# Varying an antibody Fv against ribosomal protein uL24

The target is uL24, a protein of the bacterial large ribosomal subunit.

Target sequence: MRRIRKGDAVAVISGAHKGATGKVLEVLVAKNRVRIEGVATVKRHLKPGRDQKVPQGGIIEKFGTIHMSNVLPIDPSTNKPTRVGFKTLEDGRKVRIAKRSGETLAE

Starting Fv: VH: QITLKESGPTLVKPTQTLTLTCTFSGFSLSNEFVGISWIRQPPGKALEWLALILFNDRKKNNPSLKSRLTVTKDTSKNQVVLTMTNMDPVDTATYYCARIHPMYGLDYWGQGTLVTVSS VL: DIQMTQSPSSLSTSVGDRVTITCRASQGIENYLAWYQQKPGKAPKLLIYEASSLQSGVASRFSGSGSGTDFTFTISSLQPEDVATYFCQQGYKGLYTFGQGTKLEIK

Predicted starting complex, target first:
């Protein structure tokens, strides 16, 4: 099971972006990195016609990636960053739990 | 860049209801997983926590004042409103709003507004 | 309700001296303790979070230690600009409680 999932509320606990919070937009498994909404923002100057999604060009914002080792999910019950444990429920499903509170993290 | 400012009446009569607005900029309650806390300080005395509201509308009030306090938010306006009923001269204090950060706690505070309760 | 007892209530010492302020919680609060500096007529300023972590932009002469119920705040070498009142604050159960404050003066 993965510790960090798309849609998680997370905090950056170390590194250049320490203190930043946001929702995980993408998990880059091969690189052990995540993309967090509003974190590591980079402005790119696009020339007209270079990108089909932005045909008129201009300055756009993108979110860079953060290594997973610098990130913890936020426990919704305490609103604090938490280490993650795993628990098997009575119906056989495995869920993530916040280690300090014991609460289940959303899927 | 992050700022908070308290606004509302500076003079209130006993038994009236106080309504204070915290207006903030440089962050949002919609996508930064933060909150706003209200704290007061009577002149020359210790800080007293009043109430908080988080981005997900979770609220907590100081148990000693809970029936007097209501906190609400308007995420689109970057505002949080505190309502405190049945004001008494002992409630005279400087009222602050502060940001609740998941890691740092109360990391940014407004300048405060003095509210005097007298007849 | 968690009571925070701060000691001493006031302190007068010399520039260059080591300053120590203590805070005791009425029950265990793990490391959910912060220290604030408040100058006359100003809002509190966060110095230390999670008992021992220095907030960004805060001078390295400030430090904190402790966990559970007993916490210590230290100024390694007092400076003239450190004249202020200092408060501890617990946030363990999502309810906040402040210590009564320590007024620090230079003699």
């Amino acid at each position: 099971m993965r510790r960090i999932r798309k849609g998680d509320a997370v905090a950056v606990i170390s590194g250049a972006h320490k203190g930043a919070t946001g929702k995980v937009l993408e998990v880059l498994v091969a690189k052990n990195r995540v993309r967090i909404e509003g974190v590591a923002t980079v402005k790119r100057h696009l020339k007209p016609g270079r990108d089909q999604k932005v045909p008129q060009g201009g300055i756009i914002e993108k979110f860079g990636t953060i290594h997973m080792s610098n990130v913890l999910p936020i426990d919704p019950s305490t609103n604090k960053p938490t280490r993650v444990g795993f628990k098997t429920l009575e119906d056989g499903r495995k869920v993530r739990i916040a280690k300090r509170s014991g609460e289940t993290l959303a899927e | 860049q992050i700022t908070l400012k308290e606004s509302g009446p500076t003079l209130v009569k006993p038994t009236q209801t106080l309504t204070l607005t915290c207006t903030f900029s440089g962050f949002s309650l919609s996508n930064e997983f933060v909150g706003i806390s209200w704290i007061r300080q009577p002149p020359g005395k210790a800080l007293e926590w009043l109430a908080l509201i988080l981005f997900n509308d979770r609220k907590k009030n100081n148990p000693s004042l809970k029936s007097r306090l209501t906190v609400t938010k308007d995420t689109s306006k970057n505002q949080v409103v505190l309502t405190m009923t049945n004001m008494d001269p002992v409630d005279t204090a400087t009222y602050y709003c502060a940001r609740i950060h998941p890691m740092y706690g109360l990391d940014y505070w407004g300048q405060g507004t003095l509210v005097t309760v007298s007849s | 309700d968690i009571q925070m007892t701060q000691s001493p209530s006031s302190l007068s010492t010399s520039v260059g001296d080591r300053v120590t302020i203590t805070c005791r919680a009425s029950q265990g609060i793990e490391n959910y303790l912060a220290w604030y500096q408040q100058k006359p007529g100003k809002a509190p300023k966060l110095l230390i979070y999670e008992a021992s972590s220095l907030q960004s932009g805060v001078a390295s002469r400030f430090s904190g230690s402790g966990s559970g119920t007993d916490f210590t705040f230290t100024i390694s070498s007092l400076q003239p600009e450190d004249v202020a009142t200092y408060f501890c604050q617990q946030g363990y159960k999502g309810l906040y409680t402040f210590g009564q404050g320590t007024k620090l003066e230079i003699k």

The target's site combines strand residues, including A9, G19, T21 and I74, with loops carrying K18, P76 through P81, R100 and E103. Numbering is sequential along each chain and follows no antibody scheme.

All structures and binding effects here are computed, with nothing measured experimentally. Each mutant is built on, and compared with, the incumbent: the best design so far.

## 1. Heavy-chain M103V

Heavy-chain M103, in CDR-H3, packs against target A11, I13, K18 and P81. The mutant scores above the start and becomes the incumbent.

Valine touches target G19 instead. Heavy-chain N56 replaces R58 in hydrogen bonding to target P76, R58 forms a salt bridge with target E103, and heavy-chain K60 bonds to target S77. The shorter side chain may let the Fv settle differently.

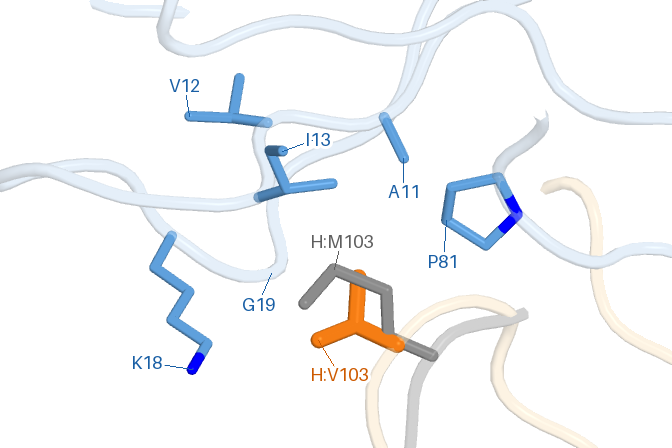
Heavy-chain M103V near target A11, I13, K18, G19 and P81, with the old side chain gray, the new orange and target residues blue. In every panel, a dashed line is a polar contact in that particular model; the discussion ignores those that don't recur across predictions.

## 2. Heavy-chain P102S / light-chain Y92F

The CDR-H3 proline rests on target T21, I74 and N79, and the CDR-L3 tyrosine on target R100. Changing both brings a large predicted loss.

The mutant cannot be placed reliably on the target. Losing proline's rigidity and packing is a plausible cause, but neither mutation is tested alone.

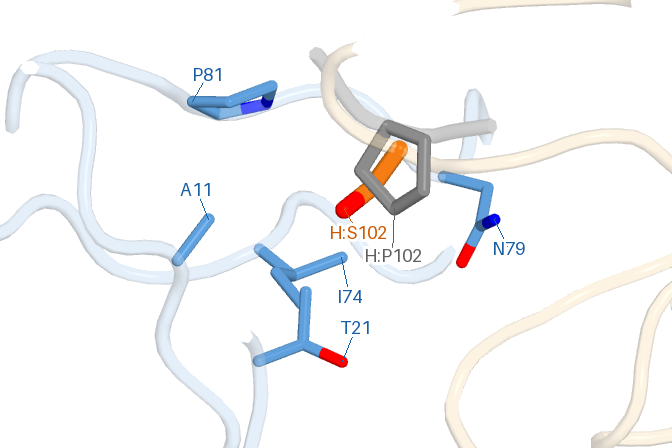
Heavy-chain P102S with target T21, I74 and N79.

## 3. Heavy-chain L54P

In CDR-H2, leucine lies against target N79. With proline, the modelled interface deteriorates.

Proline touches target P76, S77 and N79, and heavy-chain F55 gains contacts, but heavy-chain N56 and K60 lose their hydrogen bonds to the target backbone. Proline may reshape the loop at a cost the extra packing cannot repay.

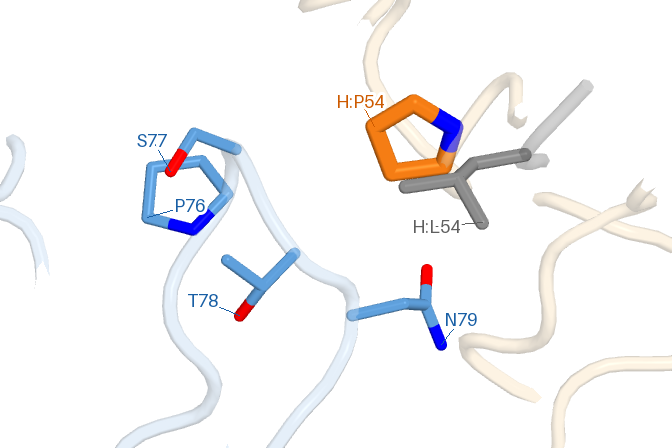
Heavy-chain L54P beside target P76 through N79.

## 4. Light-chain Y49Q

This framework tyrosine both packs against and hydrogen bonds to target K18. Glutamine is expected to hurt.

It keeps no stable contact, and the salt bridge from light-chain E50 to target K18 also disappears. The ring probably helps position the flexible lysine.

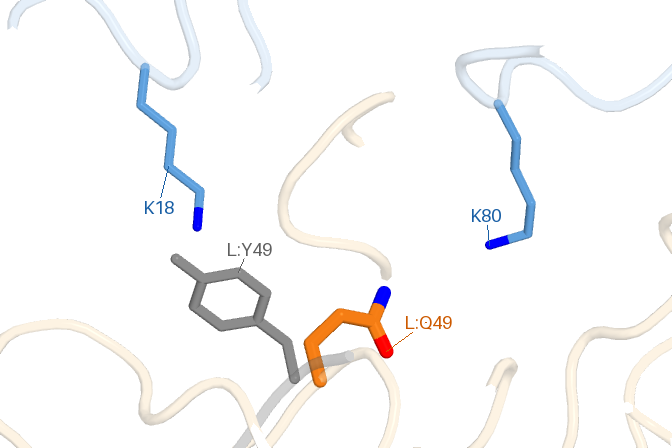
Light-chain Y49Q with target K18 and K80.

## 5. Heavy-chain K60F / light-chain K93N

The CDR-H2 lysine hydrogen bonds to the backbone of target S77, while the CDR-L3 lysine lies against target R100. This mutant scores far below the incumbent.

Phenylalanine touches S77 but cannot donate that bond, and asparagine disengages. Light-chain G91 gains a bond to target K80, yet heavy-chain N56 and R58 lose their links to target P76 and E103. Disrupted CDR-H2 bonding may be responsible, though the mutations' effects cannot be separated.

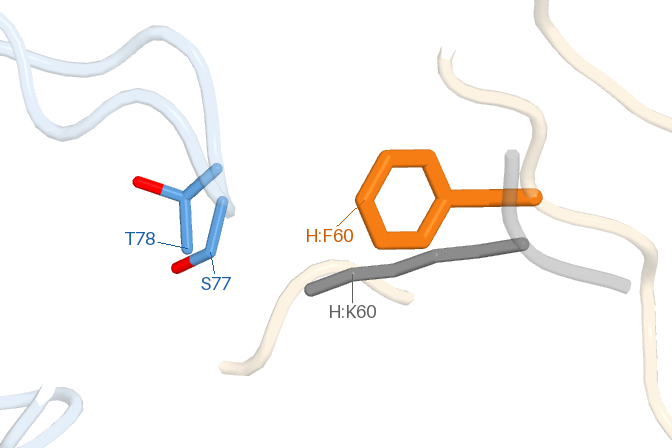
Heavy-chain K60F beside target S77 and T78.

## 6. Heavy-chain V103D / light-chain E50W

Valine contacts target G19, and the CDR-L2 glutamate pairs with target K18. The mutant is expected to be a much weaker binder.

No dependable binding arrangement emerges. Burying a charge, replacing a salt bridge with a bulky ring, or both could explain this.

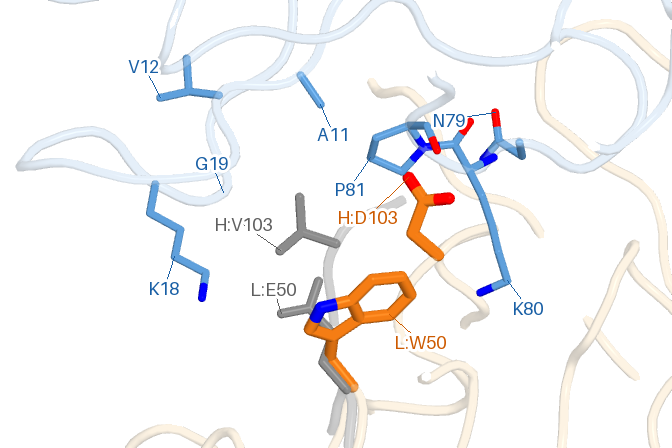
Heavy-chain V103D / light-chain E50W overlaid on the earlier design's pose, near target K18, G19 and K80.

## 7. Light-chain Y32R

This CDR-L1 tyrosine packs against target K80 and R100 and hydrogen bonds to the latter. The modelled interface deteriorates sharply.

Arginine only grazes target K80, P81 and R100. It likely sacrifices aromatic packing while bringing positive charge to an already positive patch.

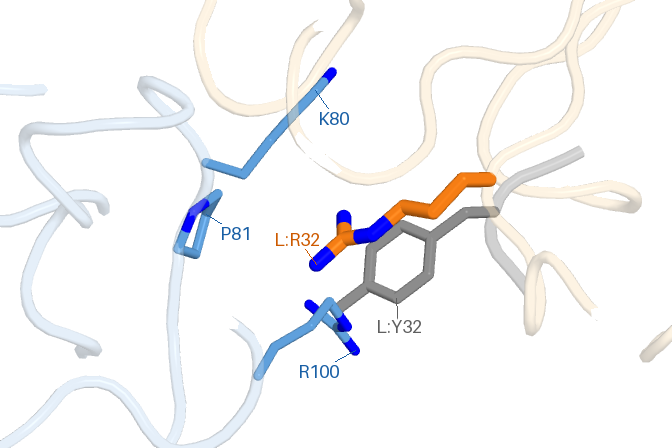
Light-chain Y32R with target K80, P81 and R100.

## 8. Heavy-chain Y104N

In CDR-H3, this tyrosine covers target G19 and hydrogen bonds to the backbone of target K18. The predicted loss is large.

The mutant's placement is uncertain. Asparagine is probably too short to make the same bond, and it lacks a ring to lay over glycine's exposed backbone.

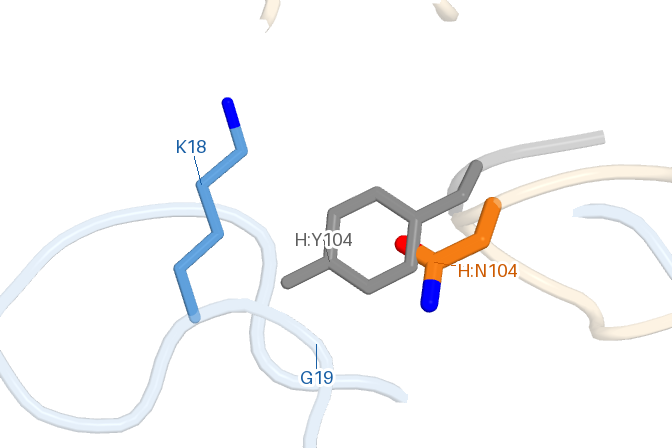
Heavy-chain Y104N beside target K18 and G19.

## 9. Heavy-chain F33P

The CDR-H1 phenylalanine touches target A9, T21, G22 and I74, and its backbone bonds to target N79. The mutant scores about level with the incumbent, which stays.

Proline retains the T21 and I74 contacts and the backbone bond, suggesting that the ring's wider reach is dispensable.

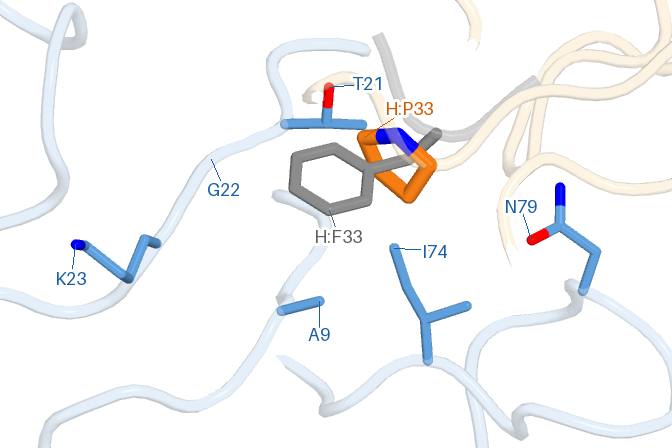
Heavy-chain F33P with target A9, T21, G22, I74 and N79.

## 10. Heavy-chain F33Q/I100L

The same phenylalanine sits on the target's strands, while the CDR-H3 isoleucine only brushes target N79. Together, these mutations are expected to hurt badly.

The complex cannot be modelled with confidence. Polar glutamine may suit the patch around target I74 less than nonpolar phenylalanine or proline, but the leucine could also contribute.

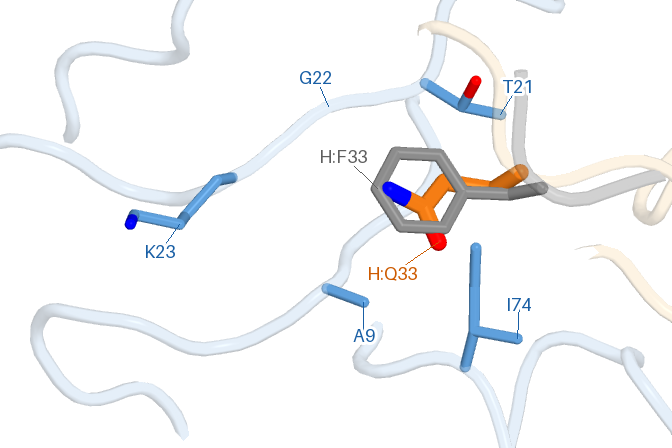
Heavy-chain F33Q near target A9, T21 and I74.

## 11. Heavy-chain V34L

This CDR-H1 valine makes marginal contact with target N79. The mutant scores below the incumbent.

Leucine's contact is equally marginal, so the contacts do not explain the loss.

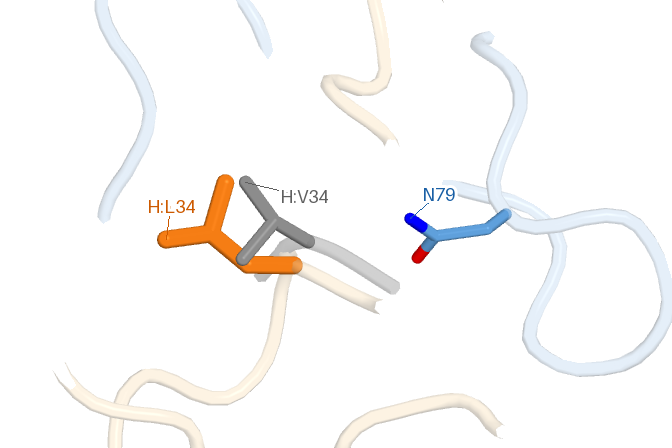
Heavy-chain V34L beside target N79.

## 12. Light-chain G91I

Glycine in CDR-L3 just reaches target K80. With isoleucine, a much weaker binder is expected.

Contact with K80 remains faint, and heavy-chain K60 loses its bond to target S77. A branched side chain may crowd the loop or disfavor a backbone shape that glycine allows.

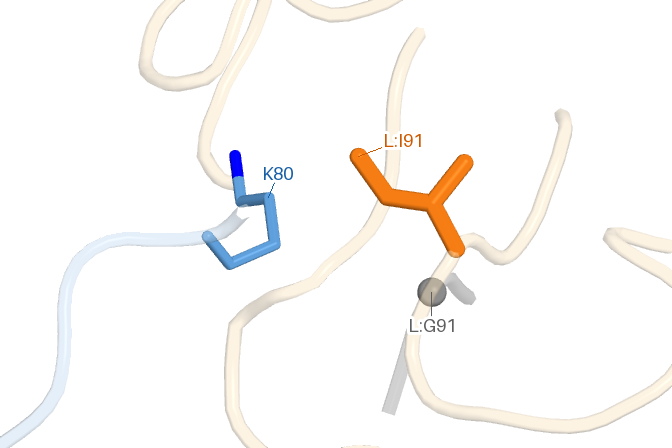
Light-chain G91I with target K80.

## 13. Light-chain S53D

This CDR-L2 serine scarcely contacts target K18. The prediction is essentially unchanged, and the mutation is not kept.

Aspartate does form a salt bridge with K18. Perhaps it adds little because light-chain Y49 and E50 already engage that lysine.

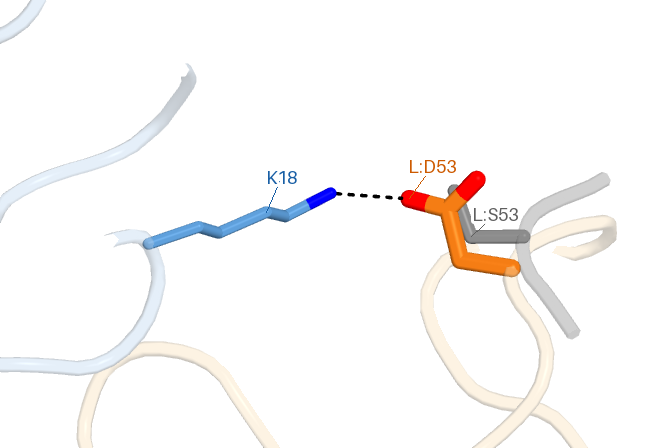
Light-chain S53D beside target K18.

## 14. Light-chain Y92D

The CDR-L3 tyrosine leans on target R100. Aspartate brings a predicted gain, making this mutant the incumbent.

It forms a salt bridge with R100, and the backbone of light-chain G91 gains a hydrogen bond to target K80. A complementary charge appears to serve this position better than an aromatic ring.

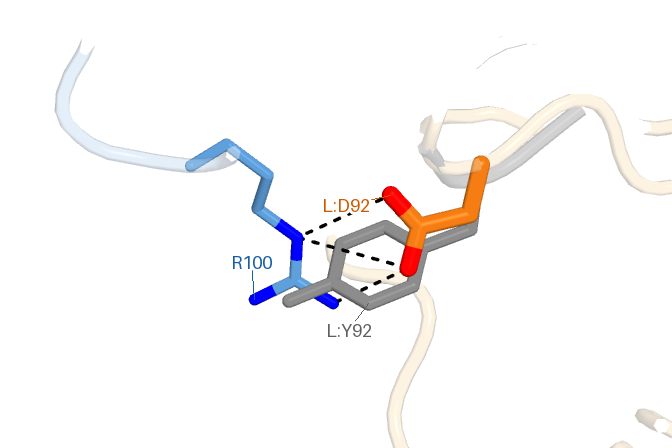
Light-chain Y92D with target R100.

## 15. Light-chain G94E

This CDR-L3 glycine lightly touches target T78 and K80. The modelled interface deteriorates with glutamate.

The new side chain finds no lasting partner, and heavy-chain K60 loses its bond to target S77. Negative charge near this basic patch seems useful only when suitably positioned.

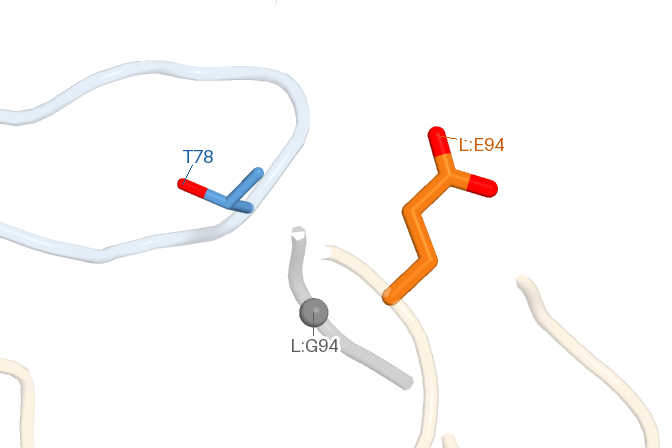
Light-chain G94E near target T78.

## 16. Heavy-chain V34M/F55W

The CDR-H1 valine and CDR-H2 phenylalanine both skim target N79. The mutant scores above the incumbent and replaces it.

Tryptophan hydrogen bonds to N79, while methionine only grazes target T21 and N79. Heavy-chain E32 gains a backbone bond to T21, though heavy-chain V103 and light-chain E50 lose contacts with target K18. Tryptophan's ring NH offers a plausible explanation, but neither mutation can be credited alone.

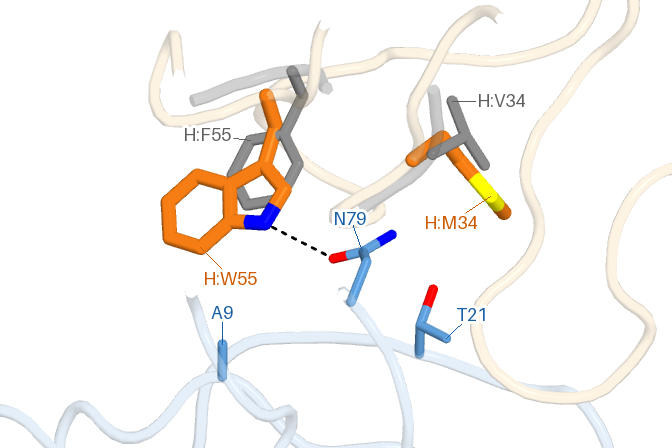
Heavy-chain V34M/F55W with target A9, T21 and N79.

## The best design and what the target favors

The best design carries heavy-chain V34M/F55W/M103V and light-chain Y92D. It scores far above the start, and its interface is predicted with confidence.

Final Fv: VH: QITLKESGPTLVKPTQTLTLTCTFSGFSLSNEFMGISWIRQPPGKALEWLALILWNDRKKNNPSLKSRLTVTKDTSKNQVVLTMTNMDPVDTATYYCARIHPVYGLDYWGQGTLVTVSS VL: DIQMTQSPSSLSTSVGDRVTITCRASQGIENYLAWYQQKPGKAPKLLIYEASSLQSGVASRFSGSGSGTDFTFTISSLQPEDVATYFCQQGDKGLYTFGQGTKLEIK

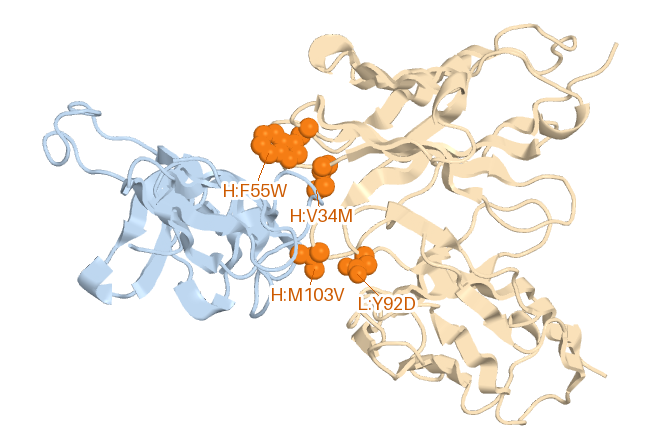
The whole final complex, with the target pale blue, the binder pale orange and side chains that differ from the start as orange spheres.

Over target G19, T21 and I74, the predictions favor nonpolar packing: phenylalanine or proline at heavy-chain 33, a compact valine at 103 and tyrosine at 104, probably with proline retained at 102. Along target P76 through N79, they favor heavy-chain L54 for packing and hydrogen bond donors at 55, 56 and 60, with heavy-chain R58 reaching target E103.

The light chain meets the target's positive charges. Here the predictions favor light-chain Y49 against target K18, light-chain Y32 against target K80 and R100, and acidic light-chain E30 and D92 paired with that arginine.

They disfavor proline at heavy-chain 54, leucine at heavy-chain 34, arginine at light-chain 32, smaller amides in place of heavy-chain Y104 or light-chain Y49, and larger residues in place of light-chain G91 or G94. An added contact is no guarantee of a predicted gain, particularly when hydrogen bonds elsewhere are lost.